Student: What surface of the target does this minibinder cover?

Tutor: It covers strands and neighboring helical and loop segments of a SUEL-type lectin domain-containing protein from Poeciliinae. The structures we discuss are computed, so every effect on binding is a prediction rather than a measurement.

Student: Here is the target: PERKHPTVACEGSVAQLRCDKGEVIHVTSATYGRSDQKTCIAGRPANQISNIHCSSSSDKVDHRCNGKRHCNIRASNSMFGDPCVGTYKYLEVDYICYGE

And here is the starting binder: LSAKDRRAVRRILRRTRRKLIAQGYGENAAQYLEDVGFDVMDREQFVDFLEDEGFGDDVDAAKALFNILARGQAKLSKASTNRLLRKIGLPVQ

Computed backbone of the complex, before any changes:
């Protein structure tokens, strides 16, 4: 009965994690960077999306969001560090909601 | 705003200050608020945020505080962040 909830926030935007009443968040993975040229590309010059070997795993989303019903996290270098200067990055979060 | 409502709002503000300091945000609460997207929250998101963070669960007081911080707008703004920080006595941006 665990439903996976993938979410993506482009750099500068806010990822919103949300569970229904009676459920809470459990983050299963969170990465910040760029691993393809298809995500968060609108209006970006090619040199900002060409580096696809840019990623860092983070437990900061886990620490902020686990056990909460709702959670907001800005996809930012200040939050996660900058794994690759000059690349337009995104935050990918996978989470489940489970009964408390 | 009634005296009852003003007291309820002050309780939220005191709790918010206390919890931010206890969590280590006494000098960088502005960055914390930026990281959680405070400056783009609508009223419902703000009420949920206060409850989820343990800053307050009095919905009517939370709505009153939202109106004060948003100055009648539908969403908070960067100015709202500084208004909150000034009201709780923590450094502004």
């Amino acid at each position: 009965p665990e439903r996976k909830h993938p979410t993506v926030a482009c750099e500068g935007s806010v990822a919103q994690l949300r569970c229904d009443k009676g459920e809470v968040i459990h983050v299963t993975s969170a990465t910040y960077g760029r691993s393809d040229q298809k995500t968060c590309i609108a209006g970006r010059p090619a040199n900002q999306i060409s580096n696809i070997h840019c990623s860092s795993s983070s437990d900061k989303v886990d620490h902020r969001c686990n056990g909460k019903r709702h959670c907001n996290i800005r996809a930012s270098n200040s939050m996660f560090g900058d794994p690759c200067v000059g690349t337009y990055k995104y935050l990918e979060v996978d989470y489940i909601c489970y009964g408390e | 705003l009634s005296a009852k409502d003003r007291r309820a709002v002050r309780r939220i503000l005191r709790r918010t200050r206390r919890k931010l300091i206890a969590q280590g945000y006494g000098e960088n609460a502005a960055q914390y608020l930026e990281d959680v997207g405070f400056d783009v929250m609508d009223r419902e998101q703000f009420v949920d945020f206060l409850e989820d963070e343990g800053f307050g669960d009095d919905v009517d007081a939370a709505k009153a505080l939202f109106n004060i911080l948003a100055r009648g707008q539908a969403k908070l703004s960067k100015a709202s962040t500084n208004r909150l920080l000034r009201k709780i006595g923590l450094p502004v941006q």

How do they meet?

Tutor: On the binder's second helix, Gln31 hydrogen-bonds to target Ser78. Binder Glu34 and Asp35 make backbone hydrogen bonds with target Arg74, and Asp35 also meets target Arg64 and Met79. In the following loop, Asp39 forms a salt bridge with target Arg74. On the binder's third helix, Asp48 and Asp52 rest against target His70, while Glu53 pairs with target Lys68. Each step mutates the best binder so far, called the reference.

Student: Does Asp52Asn weaken or strengthen binding?

Tutor: It strengthens predicted binding and becomes the reference. The aspartate hydrogen-bonds to target His70, whereas the neutral asparagine lies against target Lys68. The binder's loop also gains contacts: Gly37 with target Asn72, Val40 with target Val14, and Asp42 with target Arg18. The benefit may come from this better-seated loop.

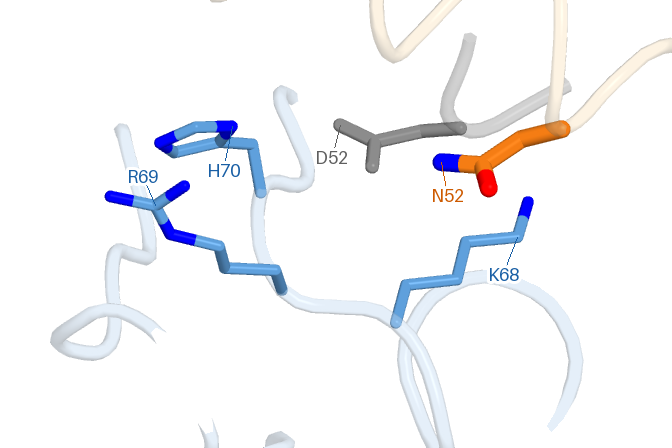
Asp52Asn is shown near target Lys68, Arg69 and His70, with the old side chain gray, the new one orange and target residues blue. Here and below, any dashes link polar atoms that lie close in one sampled model; the text follows the consensus of the predictions, so the two can differ.

Student: With Gln45Val, would the binder hold on more firmly?

Tutor: Yes, more firmly in the model, and the mutation is kept. This third-helix position gives up a hydrogen bond to target Asn72 but stays against target His70. A compact, nonpolar side chain may fit beside that ring better than a flexible amide.

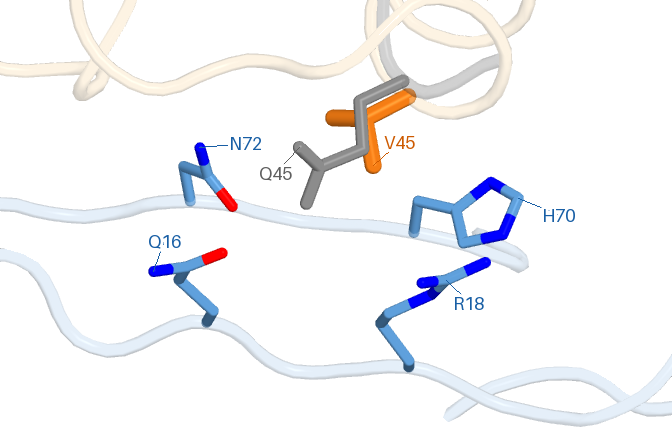
Gln45Val is shown with target Gln16, Arg18, His70 and Asn72.

Student: Suppose Val45Asp were present. Would this be a poorer binder?

Tutor: Yes, a far poorer one by prediction. Aspartate gains a salt bridge to target Arg18 and a hydrogen bond to target His70. However, binder Gly37, Asp42 and Asp48 lose their bonds to target Asn72, Arg18 and His70, respectively. The new acid may compete with its neighbors for partners.

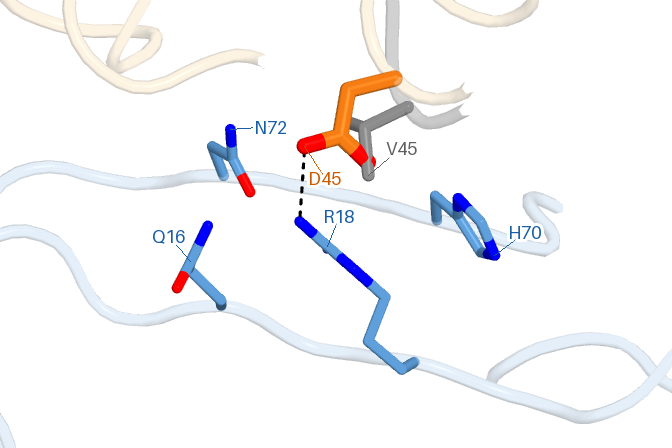
Val45Asp is shown with target Gln16, Arg18, His70 and Asn72.

Student: Quick check on Lys78Asp: gain, loss, or wash?

Tutor: A predicted wash, so lysine stays. On the binder's fifth helix, it sits near the similarly charged target Arg74. Aspartate removes that pairing but finds no lasting contact, suggesting the repulsion costs little.

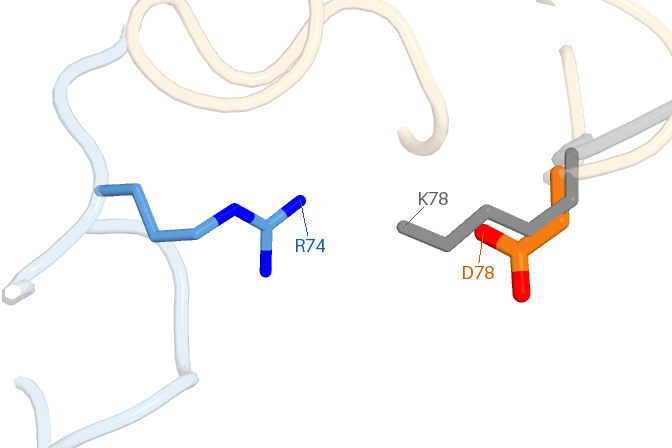
Binder Lys78Asp is shown with target Arg74.

Student: Say whether Gln31Glu raises binding.

Tutor: It doesn't; predicted binding falls sharply. Glutamine hydrogen-bonds to target Ser78, while glutamate only grazes it. Their shapes are similar, so the likely trouble is a charge with no positive partner.

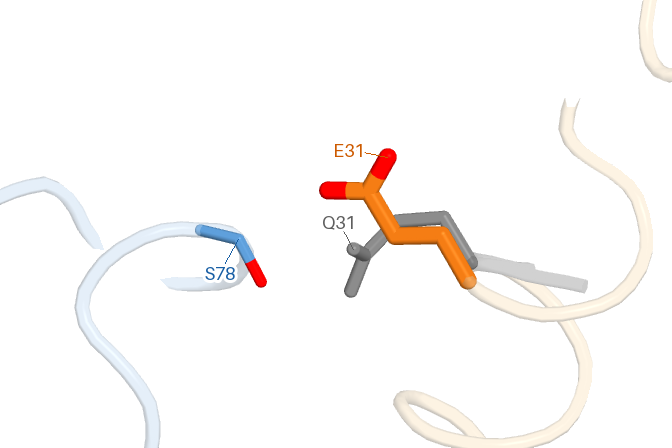
Gln31Glu is shown with target Ser78.

Student: Does Tyr32Trp/Glu34Ala/Glu53Asp weaken or strengthen binding?

Tutor: It strengthens modelled binding, and all three mutations join the reference. Either aromatic at binder position 32 just brushes target Arg64. Ala34 loses the packing against target Arg74 but keeps the backbone hydrogen bond. Asp53, like the longer glutamate, forms salt bridges with target Arg64 and Lys68. These contacts don't explain the gain, and no single mutation can take the credit.

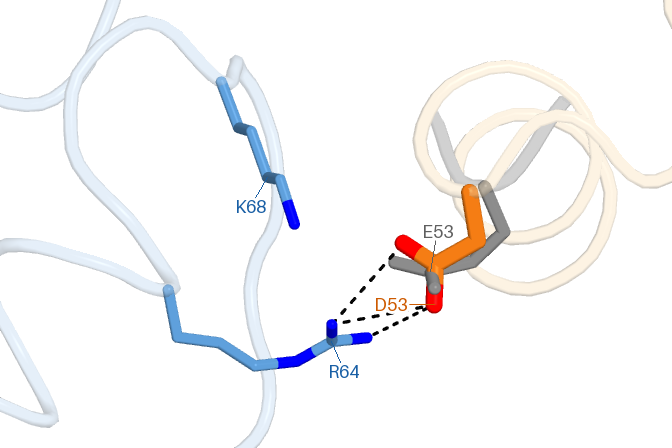
Glu53Asp is shown with target Arg64 and Lys68.

Student: Would Asp39Leu give a firmer hold?

Tutor: No, the predicted hold is much weaker. Leucine cannot replace the loop's salt bridge to target Arg74 and makes no stable contact. Binder Asp35 picks up that arginine, but Ala34 loses its backbone bond to it. An acid at position 39 probably helps organize this region.

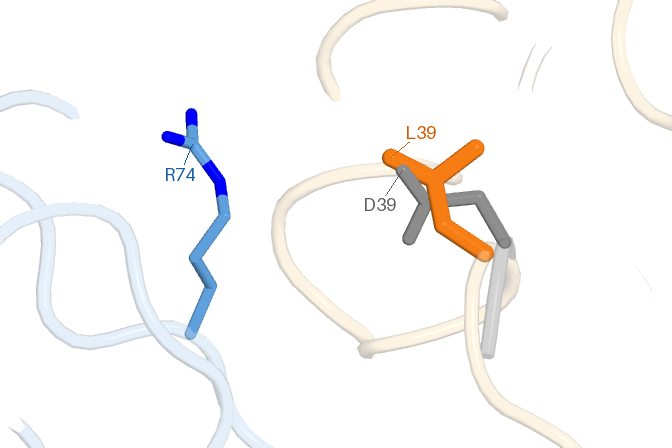
Asp39Leu is shown with target Arg74.

Student: Suppose the binder carried Asp42Trp. Would it be poorer?

Tutor: Yes, it is expected to be much poorer. The loop aspartate pairs with target Arg18, and with tryptophan the binder has no reliable placement. Lost charge or added bulk could be responsible.

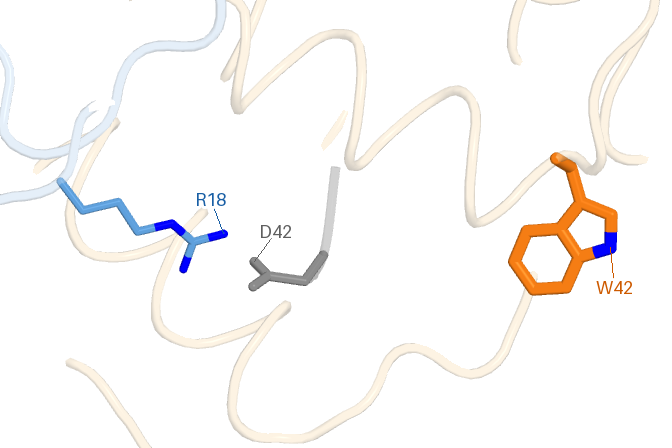
Asp42Trp is overlaid on the reference pose beside target Arg18.

Student: Is Asp35Asn/Val36Gln/Glu44Gln a gain, a loss, or a wash?

Tutor: A computed loss. Asn35 preserves the aspartate's contacts with target Arg74, Ser76, Ser78 and Met79. Next door, Gln36 still lies against target Arg64 and adds a hydrogen bond. On the third helix, Gln44 stays against target His70 but loses the salt bridge to target Arg69, while binder Asp42 loses target Arg18. Removing two acids opposite a basic surface plausibly hurts, though the mutations aren't separated.

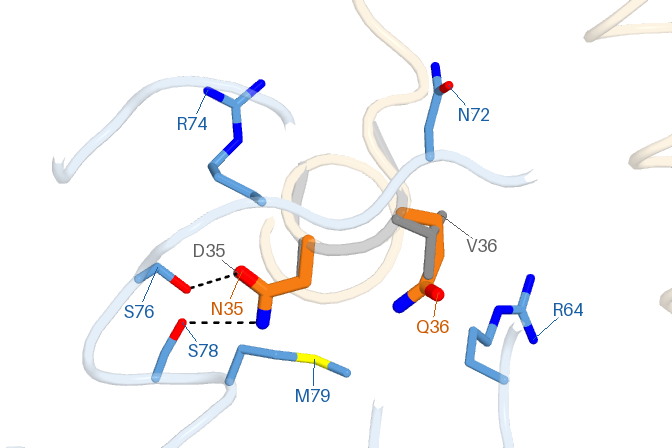
Asp35Asn/Val36Gln is shown with target Arg64, Arg74, Ser76, Ser78 and Met79.

Student: Tell me whether Met41Glu raises binding.

Tutor: It doesn't; it greatly lowers predicted binding. This loop methionine hardly touches target Asn72, yet the variant cannot be placed with confidence. So slight a contact doesn't explain the result; perhaps methionine supports the loop's shape.

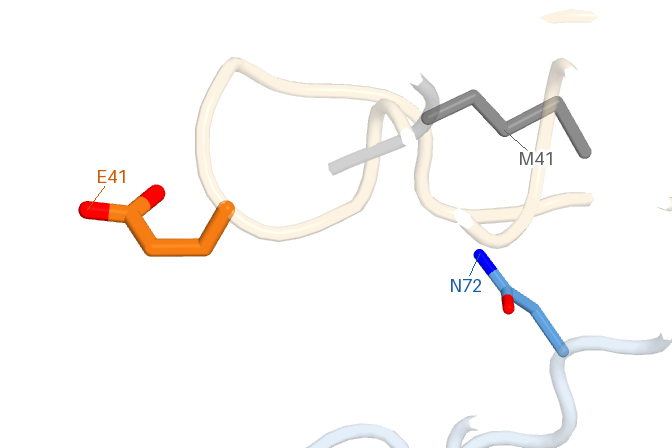
Met41Glu is overlaid on the reference pose beside target Asn72.

Student: Does Val40Phe/Val45Glu/Asp53Leu strengthen or weaken binding?

Tutor: It weakens it severely in the prediction. In the reference, the two valines meet target Val14 and His70, and Asp53 pairs with target Arg64 and Lys68. The variant has no trustworthy pose to compare. Extra loop bulk, a charge at position 45 and the missing acid could each contribute.

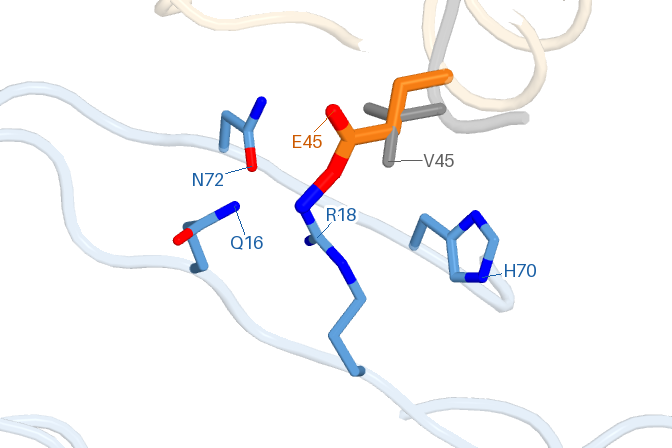
Val45Glu is shown with target Gln16, Arg18, His70 and Asn72.

Student: With Asp48Leu, would the binder grip more firmly?

Tutor: No, less firmly, the model suggests. Leucine keeps the packing against target His70 but cannot make the aspartate's hydrogen bond to it. Binder Asp42 also loses its bridge to target Arg18. Nonpolar contact alone seems insufficient here.

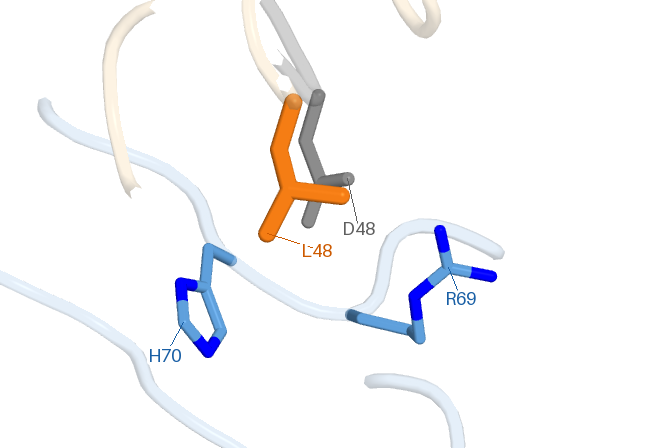
Asp48Leu is shown with target Arg69 and His70.

Student: Suppose Phe49His were present. Would binding be poorer?

Tutor: Yes, predicted binding is far poorer. This third-helix phenylalanine only skims target Arg64, while histidine hydrogen-bonds to it and touches target Cys71. The added contacts don't account for the loss. Phenylalanine's hydrophobic ring may instead matter for the binder's own packing.

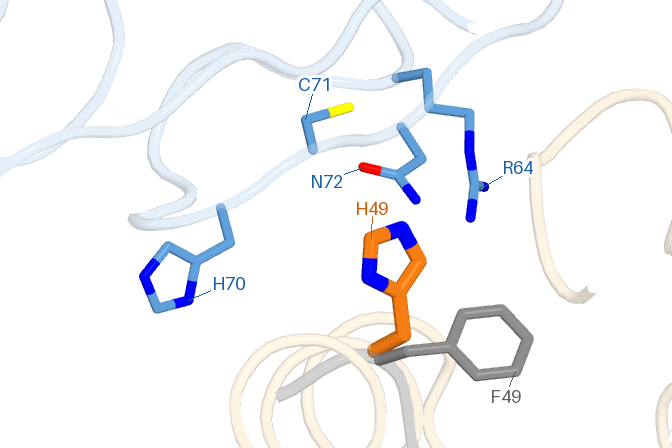
Phe49His is shown with target Arg64, His70, Cys71 and Asn72.

Student: Quick check on Gly37Thr: gain, loss, or wash?

Tutor: A large predicted loss. Glycine bonds to target Asn72 through its backbone. Threonine also bonds to Asn72 and reaches target Val14, but binder Gln31, Asp39 and Val40 lose their respective interactions with target Ser78, Arg74 and Val14. The loop probably needs glycine's small size or backbone freedom.

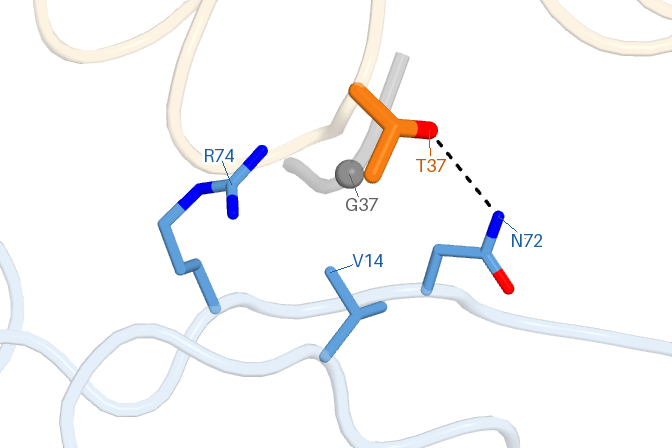
Gly37Thr is shown with target Val14, Asn72 and Arg74.

Student: Say whether Val45Asp/Asn52Glu/Asp53Asn raises binding.

Tutor: It doesn't; computed binding drops steeply. Asp45 trades packing on target His70 for a bridge to target Arg18, and Glu52 adds a bridge to target Lys68. Asn53 loses both of the aspartate's bridges, and binder Gly37, Asp42 and Asp48 lose bonds too. This resembles Val45Asp alone, which may be enough to explain it.

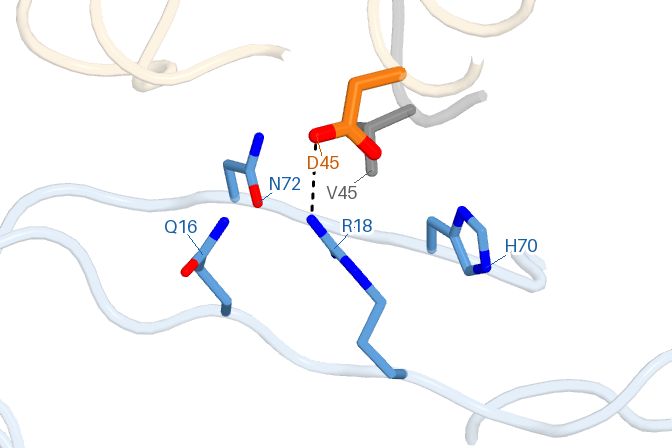
Val45Asp is shown with target Gln16, Arg18, His70 and Asn72.

Student: Does Ala34Glu/Val45Gln/Asp53Glu weaken or strengthen binding?

Tutor: It greatly weakens predicted binding, although all three are starting residues. Glu34 keeps the backbone bond to target Arg74, Gln45 leaves target His70, and Glu53 holds target Lys68 but not Arg64. The binder shifts: its Tyr25 and Val36 gain bonds to target Arg64 and Asn72, while Gln31 and Asp35 lose theirs to the target serines. A residue's value seems to depend on its surroundings.

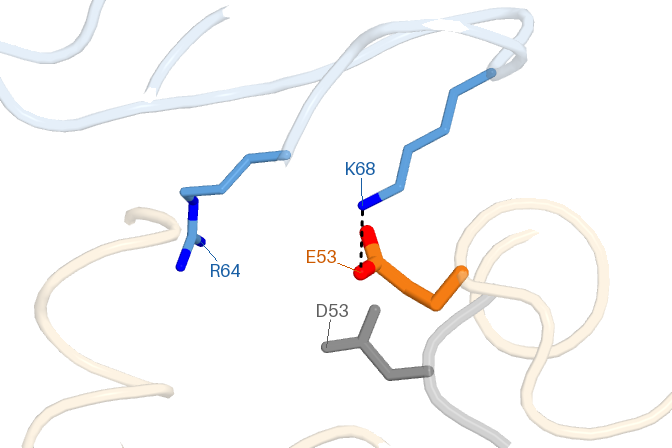
Asp53Glu is shown with target Arg64 and Lys68.

Student: Would Asp35Gln/Val36Trp/Gly37Asn make the hold firmer?

Tutor: No, much less firm by prediction. In the reference, this stretch makes backbone bonds to target Asn72 and Arg74 and rests on target Arg64 and Met79. The variant has no dependable pose. Enlarging three consecutive residues may prevent that close approach.

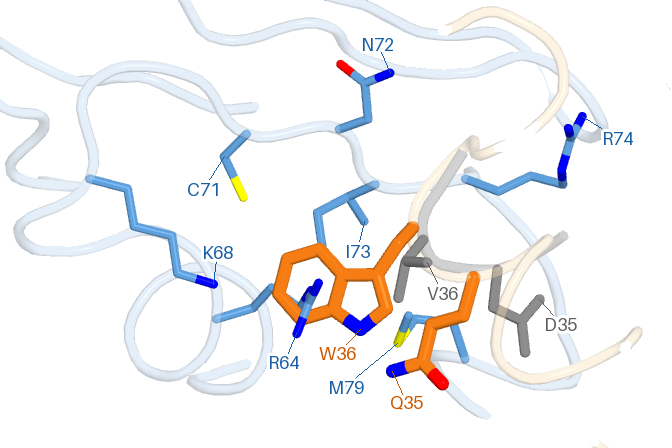
Asp35Gln/Val36Trp is overlaid on the reference pose near target Arg64, Asn72, Arg74 and Met79.

Student: Suppose Gln31Thr were present. Would the binder be poorer?

Tutor: No, it is predicted to be about as good, and the reference stays. Threonine loses the hydrogen bond to target Ser78, and binder Asp42 loses its bridge to target Arg18, so neither bond appears essential. That supports charge as the problem with Gln31Glu.

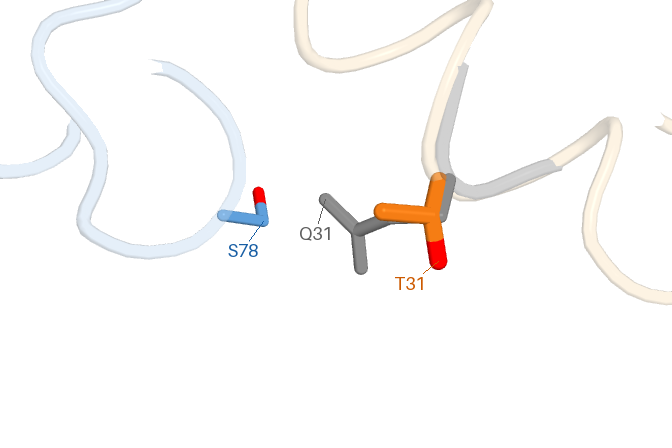
Gln31Thr is shown with target Ser78.

Student: Which design comes out best overall?

Tutor: The one carrying Tyr32Trp/Glu34Ala/Gln45Val/Asp52Asn/Glu53Asp. Its predicted binding is far better than the starting binder's, and its interface is modelled with confidence.

Its sequence is: LSAKDRRAVRRILRRTRRKLIAQGYGENAAQWLADVGFDVMDREVFVDFLENDGFGDDVDAAKALFNILARGQAKLSKASTNRLLRKIGLPVQ

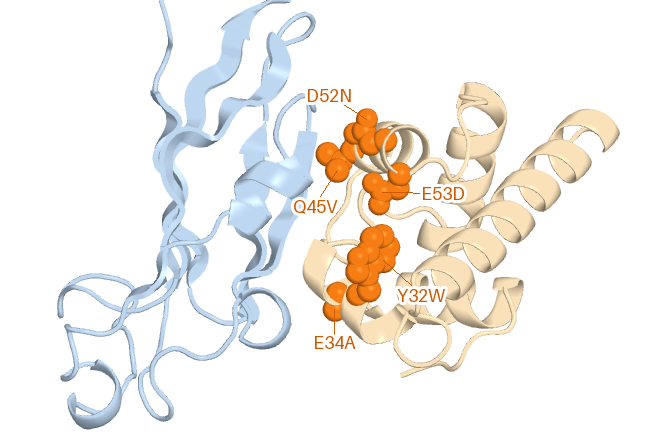
The final complex is shown with the target pale blue, the binder pale orange and side chains that differ from the start as orange spheres.

Student: What does this target want from a binder?

Tutor: The predictions favor acids placed opposite its basic side chains: binder Asp39 at target Arg74, Asp42 at target Arg18, Glu44 at target Arg69, and Asp53 at target Arg64 and Lys68. They also favor a close backbone approach by binder Ala34, Asp35 and Gly37 to target Arg74 and Asn72, with Asp35 bonding to target Ser76 and Ser78.

Compact valines at binder positions 36, 40 and 45 supply the packing. Target His70 is best served by nonpolar Val45 alongside hydrogen-bonding Asp48, and neutral polar residues suit binder positions 31 and 52.

The predictions argue against acids at binder positions 31, 41 and 45, hydrophobic replacements for Asp39, Asp42 or Asp48, and added bulk at Gly37. They also favor keeping binder Met41 and Phe49, even though both scarcely touch the target.